The target was translation initiation factor IF-1 2, with the sequence MAKEDTIQMQGEVLENLPSATFKIKLENGHVVLGHISGKMRMHYIRILPGDKVTVELTPYDLSRARIVFRAK

The starting binder was a nanobody (VHH), with the sequence QVQLAETGGGLVQPGGARTLSCAASESISNFFILGWYRQAPGKPRELVAEIFYGGKTRYGDSLKGRFTISRDNAANTVNLQMNNLAPEDTALYYCNAKGVENLRTQEYWGQGTQVTVSS

This is the structural model for those sequences.
Amino acid sequence: MAKEDTIQMQGEVLENLPSATFKIKLENGHVVLGHISGKMRMHYIRILPGDKVTVELTPYDLSRARIVFRAK
Amino acid sequence: QVQLAETGGGLVQPGGARTLSCAASESISNFFILGWYRQAPGKPRELVAEIFYGGKTRYGDSLKGRFTISRDNAANTVNLQMNNLAPEDTALYYCNAKGVENLRTQEYWGQGTQVTVSS
């Protein structure tokens, strides 16, 4: 997937779910399922409810997002 | 239920221009992708243009130079400017919106507006 085919959005983690997934409320009000990027997993980034995140979505499945950055 | 309504179709002379508009029953900023598709008789529906949340655009392979998609937040419409129209552009043009509801991708379509380019 080329980078120009992704949608980048801000969101807030609502809750942690089984299998290392997260419920995320996006800035446009929609709720999607997120997973952490491999880069963040390699750096042992912990995601908690209330965290502000940047996610990437593809046009092929807008209900799922990849968490690529966690704000402080 | 989201509703989309297209306007602006009609008969156009070759080389002419036309703007299509799509009005939505809710704020267009609520969608992830807004777009225009077209279908000529006997052919599959094909992508004309999409505009993503944040403003990024994509066009069908041969259409970028003649067609421009834009959003008009004040009018709450997504618009398709079509220039240098040719008979092969004759089709039913559909507005499309993509969002998410209940953790599932949702897709909405208008009824379509006919554009006919006569020689």

The site combined a largely hydrophobic strand surface on the target (Ile7, Met9, Leu26 and His30 to Leu33) with loops bearing Asp5, Glu27, Asn28 and the stretch from Pro59 to Ser63. All three CDRs of the nanobody reached it. Residues are numbered sequentially along each chain, not by an antibody scheme, and mutations always refer to the binder. Every structure and every effect on binding described here was predicted by computation, not measured.

## F52H/Y53E

In CDR2, Phe52 rested against target Ile7, while Tyr53 lay across target Met9, Glu27 and Asn28 and hydrogen-bonded to Glu27. With F52H/Y53E, predicted affinity was lower, and the starting sequence remained the parent. The variant could not be placed reliably on the target. Losing hydrophobic surface and bringing a carboxylate near Glu27 were both plausible costs, but they could not be separated.

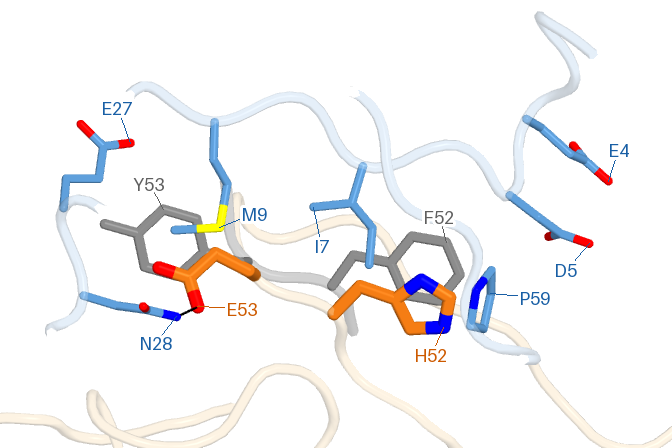
F52H/Y53E near target Ile7, Met9, Glu27 and Asn28, with old side chains in gray, new ones in orange and target residues in blue. In every panel, a dashed line is a polar contact in that particular model; only those that persist from model to model count as bonds in the text.

## N30S/T105H

Asn30 in CDR1 made a backbone hydrogen bond to target His30. Thr105 in CDR3 touched target Leu62 and hydrogen-bonded to its backbone. N30S/T105H strengthened the modelled interaction and became the parent sequence. Both hydrogen bonds survived, and His105 also reached target Asp61, although binder Leu103 lost its contacts with target Leu33 and Ser63. The imidazole's broader coverage of the loop may have helped, but neither mutation was tested alone.

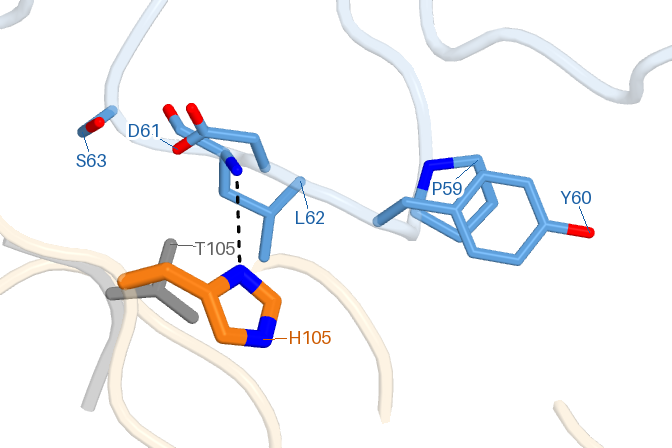
T105H beside the target loop from Pro59 to Ser63.

## L103P

Leu103 in CDR3 sat against Val31 and Val32 on a target strand. By the model, L103P was far less likely to bind, and it was discarded. No dependable pose emerged. Proline shortens the hydrophobic side chain, removes the backbone NH and restricts the loop, any of which could have disturbed the fit of CDR3.

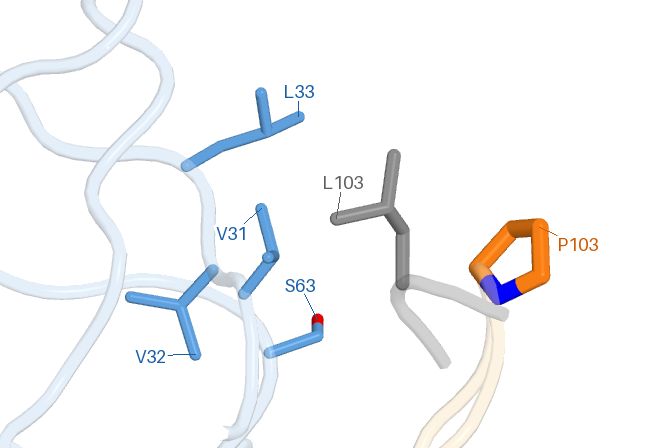
L103P, laid onto the parent's pose, near target Val31, Val32, Leu33 and Ser63.

## H105V

Binder His105 covered target Asp61 and Leu62 and hydrogen-bonded to the Leu62 backbone. Predicted affinity fell with H105V, so histidine stayed. Valine touched only Leu62, and extra contacts from binder Ile33, Phe52 and Val100 did not compensate. The position seemed to benefit from a polar group able to bond to the target backbone, which valine lacks.

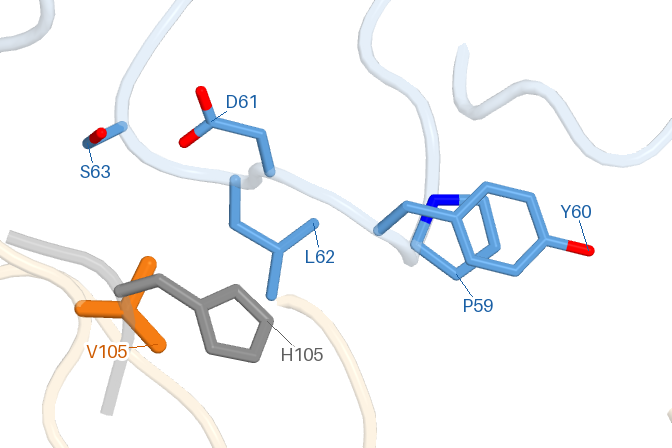
H105V beside target Asp61, Leu62 and their loop neighbours.

## G99L

Gly99 in CDR3 only grazed target Leu62. G99L raised predicted affinity and was carried forward. Leucine was just as marginal a contact, so direct packing did not explain the gain. Elsewhere, binder Ser30 settled against target Asn28, bonding to it through the backbone, and now bonded to target His30 through its side chain. Replacing a flexible glycine may have steadied CDR3 and the adjacent CDR1.

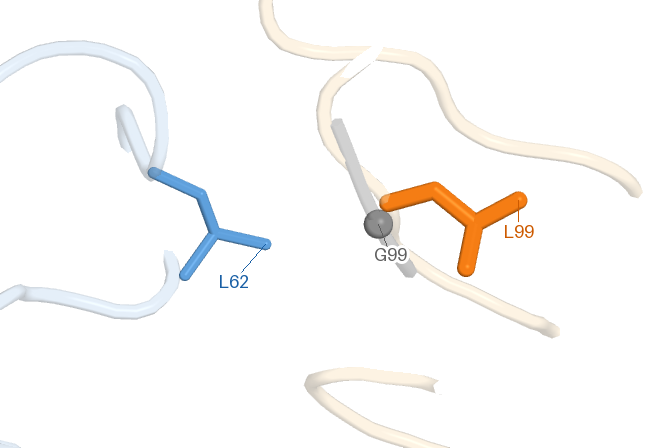
G99L near target Leu62.

## S30M/K56H

Binder Ser30 hydrogen-bonded to target Asn28 and His30, and Lys56 in CDR2 bonded to the backbone of target Glu4 and Thr6. The modelled interaction grew weaker with S30M/K56H, and the parent was kept. Met30 only brushed target His30, and His56 made no lasting contact. Polar links had thus gone from two parts of the site, and either loss could have been responsible.

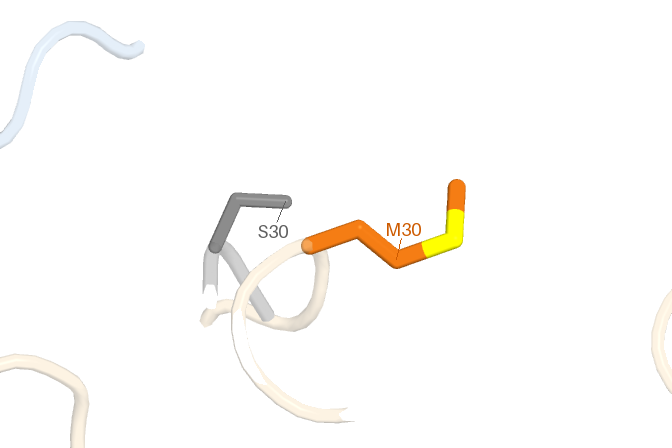
S30M, with the old binder laid onto the new pose and no target residue close enough to be drawn.

## L103E

In the current parent, Leu103 lay along target Val31, Val32 and Leu33. The L103E variant was less likely to bind, by the model, and was set aside. Glutamate formed a salt bridge with target Lys23 but gave up the strand contacts, while binder Val100 lost target Val32 and Ser63. An exposed ion pair was apparently a poor exchange for hydrophobic packing.

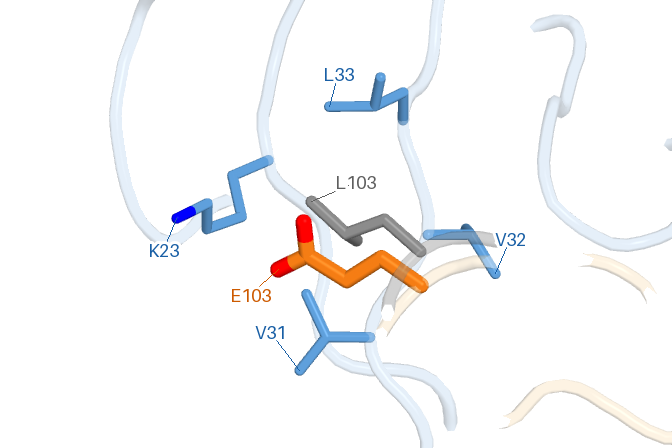
L103E with target Lys23, Val31, Val32 and Leu33.

## S30G/Y53F

Binder Ser30 engaged target Asn28 and His30, and Tyr53 covered target Met9, Glu27 and Asn28. S30G/Y53F left predicted affinity essentially unchanged, and the parent was retained. Gly30 kept the backbone bond to Asn28, and Phe53 covered the same residues as tyrosine. Unless opposing effects cancelled, neither the serine side chain nor the tyrosine hydroxyl contributed much.

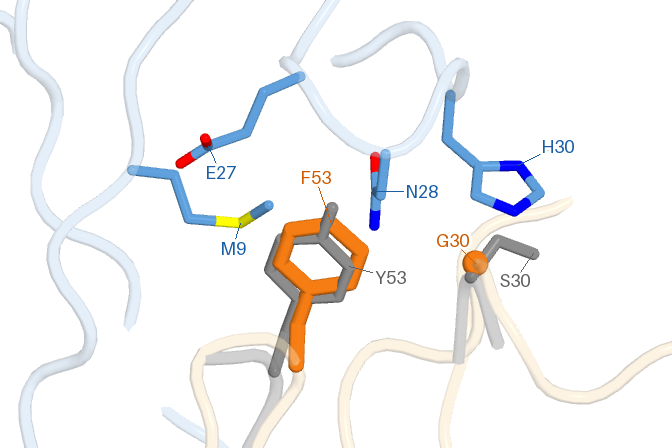
S30G/Y53F near target Met9, Glu27, Asn28 and His30.

## F32T/Y53E

Phe32 in CDR1 nestled among target Met9, Leu26, Asn28, His30 and Leu62, next to the patch that binder Tyr53 covered. F32T/Y53E gave a weaker modelled interaction and was not kept. Thr32 reached only Leu62, and Glu53 touched and hydrogen-bonded to Asn28 alone. Binder Ser30 also lost its hold on the target. Removing both rings uncovered Met9, a possible cost that could not be assigned to either mutation.

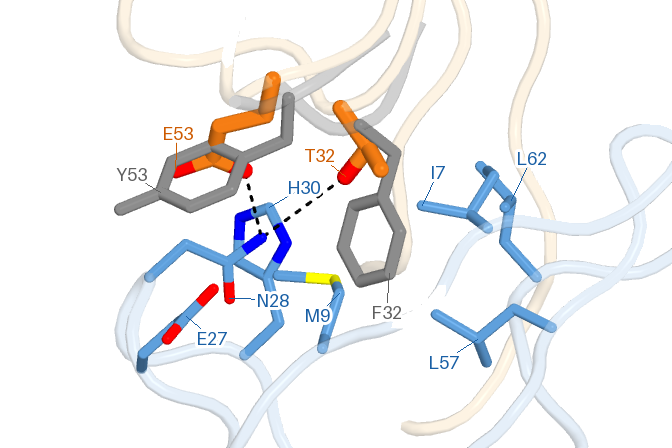
F32T/Y53E near target Met9, Glu27, Asn28, His30 and Leu62.

## S30N/F52R

Binder Ser30 bonded to target Asn28 and His30, while Phe52 leaned on target Ile7. Predicted affinity was lower for S30N/F52R, leaving the parent in place. Arg52 still touched Ile7 and gained a salt bridge with target Asp5, but Asn30 made only a backbone bond to target His30, and binder Lys56 lost its bond to target Thr6. The new ion pair apparently failed to offset these losses, although the two mutations were not separated.

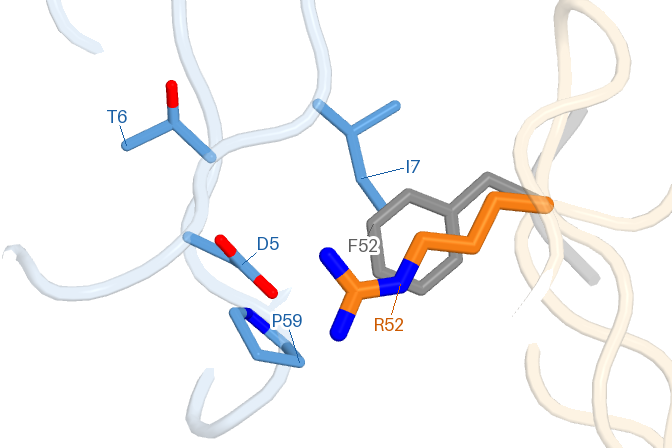
F52R with target Asp5, Thr6, Ile7 and Pro59.

## Y53A

The ring of binder Tyr53 spanned target Met9, Glu27 and Asn28. Y53A made the modelled interaction much weaker and was rejected. Alanine reached only Asn28, and binder Ser30 lost its contacts with target Asn28 and His30. Since phenylalanine had been tolerated in S30G/Y53F, the ring was probably what mattered, both covering the target and supporting the placement of CDR1.

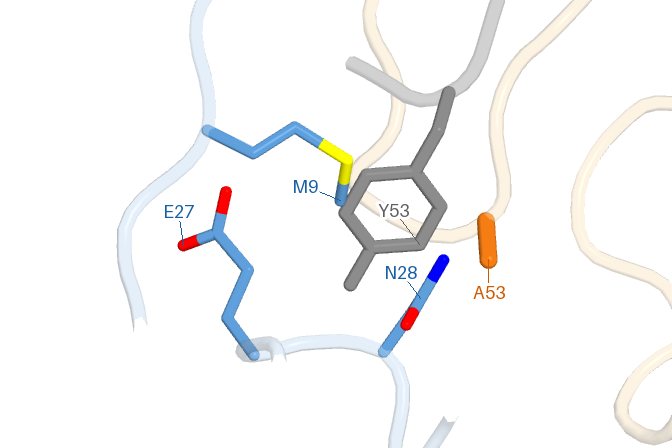
Y53A opposite target Met9, Glu27 and Asn28.

## F32E

Binder Phe32 contacted target Met9, Leu26, Asn28, His30 and Leu62. With F32E, predicted affinity was far higher, and this variant became the parent sequence. Glutamate gave up Met9 and Leu26 but hydrogen-bonded to target Asn28 and His30 while still lying against His30 and Leu62. Binder Leu99 now touched target His30, whereas Val100 lost its backbone bond to that residue. A carboxylate probably satisfied the polar rim of this pocket as a phenyl ring could not, and the shorter threonine had made no such bonds.

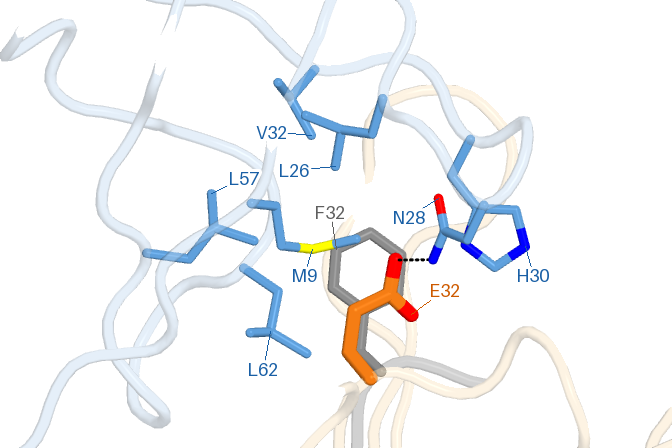
F32E among target Met9, Leu26, Asn28, His30 and Leu62.

## L99Q

Binder Leu99 now rested on target His30. By the model, L99Q was less likely to bind, so leucine was retained. Glutamine still touched that histidine, and binder Val100 regained contacts, but binder Glu32 no longer lay against it, and Ser30 and Lys56 each lost a hydrogen bond to the target. A nonpolar side chain here may have been better at holding the surrounding residues in place.

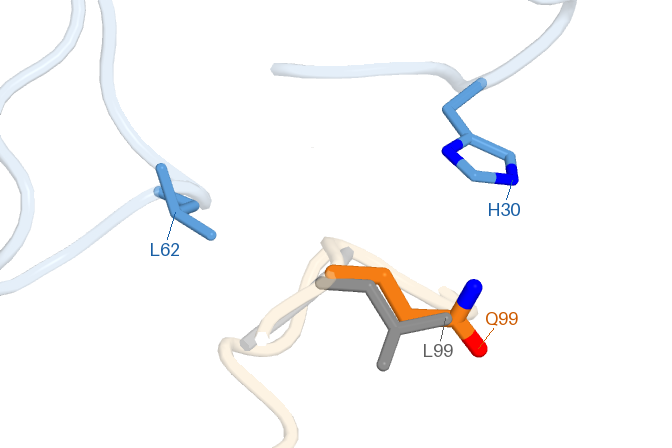
L99Q near target His30 and Leu62.

## E32Y/H105N

Binder Glu32 hydrogen-bonded to target Asn28 and His30, and His105 held target Asp61 and Leu62. Predicted affinity dropped sharply with E32Y/H105N, and the parent stood. The model found no trustworthy arrangement of the complex. Removing the carboxylate and shrinking the residue at 105 may have loosened CDR1 and CDR3 together, but their shares were unknown.

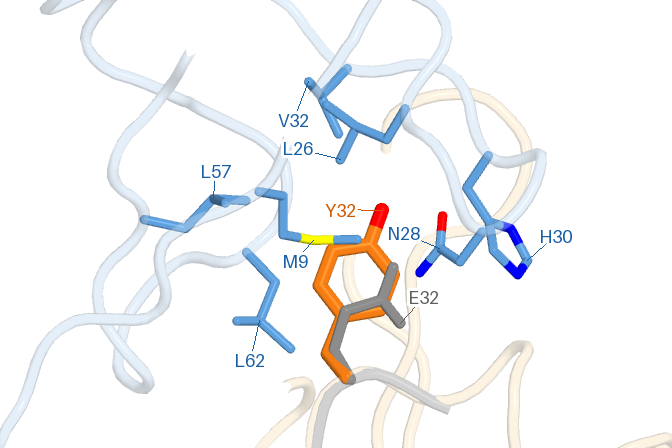
E32Y near target Met9, Leu26, Asn28, His30 and Leu62.

## H105W

Binder His105 combined contact with target Asp61 and Leu62 with a hydrogen bond to the Leu62 backbone. The modelled interaction became far weaker with H105W, which was not adopted. Tryptophan spread from target Pro59 to Leu62, and binder Lys98 reached target Tyr60, yet the backbone bond disappeared and binder Glu32 lost touch with Leu62. As with valine, nonpolar contact seemed unable to replace that bond, and the bulky indole may also have shifted the fit.

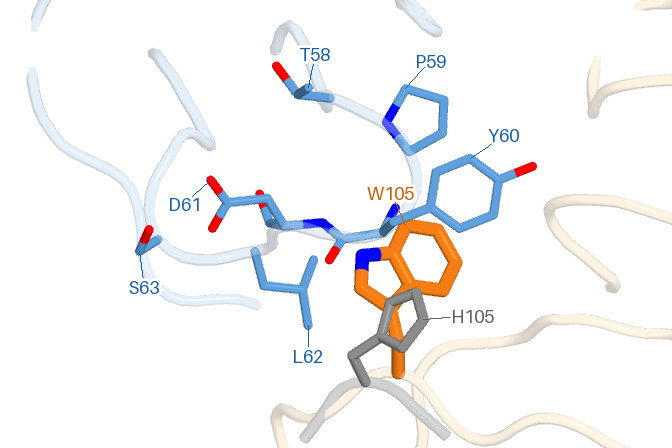
H105W along the target loop from Thr58 to Ser63.

## F52W/Y53R

Binder Phe52 met target Ile7, and Tyr53 covered target Met9, Glu27 and Asn28. F52W/Y53R was much less likely to bind, by the model, and was dropped. Its position on the target was too uncertain to assign contacts. Loss of the ring at 53 fitted the alanine result, although crowding by tryptophan at 52 could also have contributed.

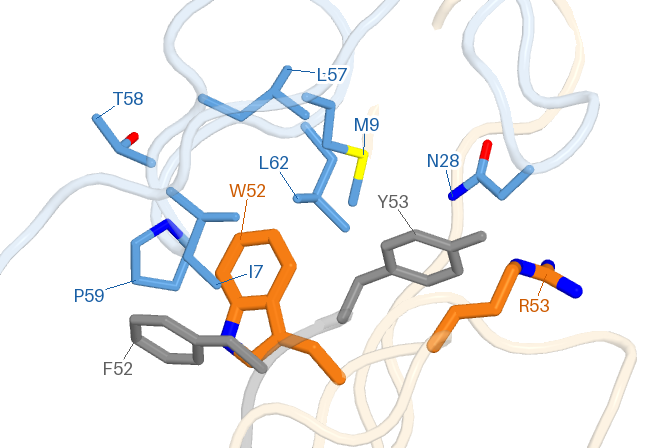
F52W/Y53R near target Ile7, Met9, Asn28, Pro59 and Leu62.

## The resulting design and its site

The best design overall carried N30S/F32E/G99L/T105H. Its predicted affinity was far higher than that of the starting nanobody, and its interface was modelled with confidence. Its sequence was QVQLAETGGGLVQPGGARTLSCAASESISSFEILGWYRQAPGKPRELVAEIFYGGKTRYGDSLKGRFTISRDNAANTVNLQMNNLAPEDTALYYCNAKLVENLRHQEYWGQGTQVTVSS

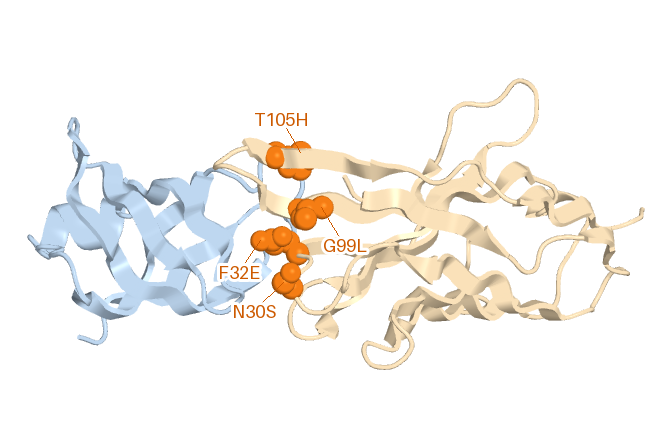
The final complex, with the target in pale blue, the binder in pale orange and side chains that differ from the start as orange spheres.

The predictions favored polar partners for the target's polar groups, flanked by hydrophobic packing. At binder position 32 they favored glutamate, bonding to target Asn28 and His30, and at 105 histidine, which covered target Asp61 and Leu62 while bonding to the backbone. Position 53 called for an aromatic ring over target Met9, Glu27 and Asn28, with the hydroxyl apparently optional. Leucine was preferred at 103, along target Val31 to Leu33, and at 99, beside target His30.

Evidence was thinner for a small residue at binder position 30, phenylalanine at 52 against target Ile7, and lysine at 56 near the target's N-terminal backbone, because these were changed only in pairs. Binder Ile33, Arg58 and Val100 also contacted the target but were never varied.

The predictions argued against removing the ring at 53, placing proline or glutamate at 103, and trading the hydrogen bond at 105 for nonpolar contact. Neither a new salt bridge nor a wider footprint was enough to raise predicted affinity when existing interactions were lost in exchange.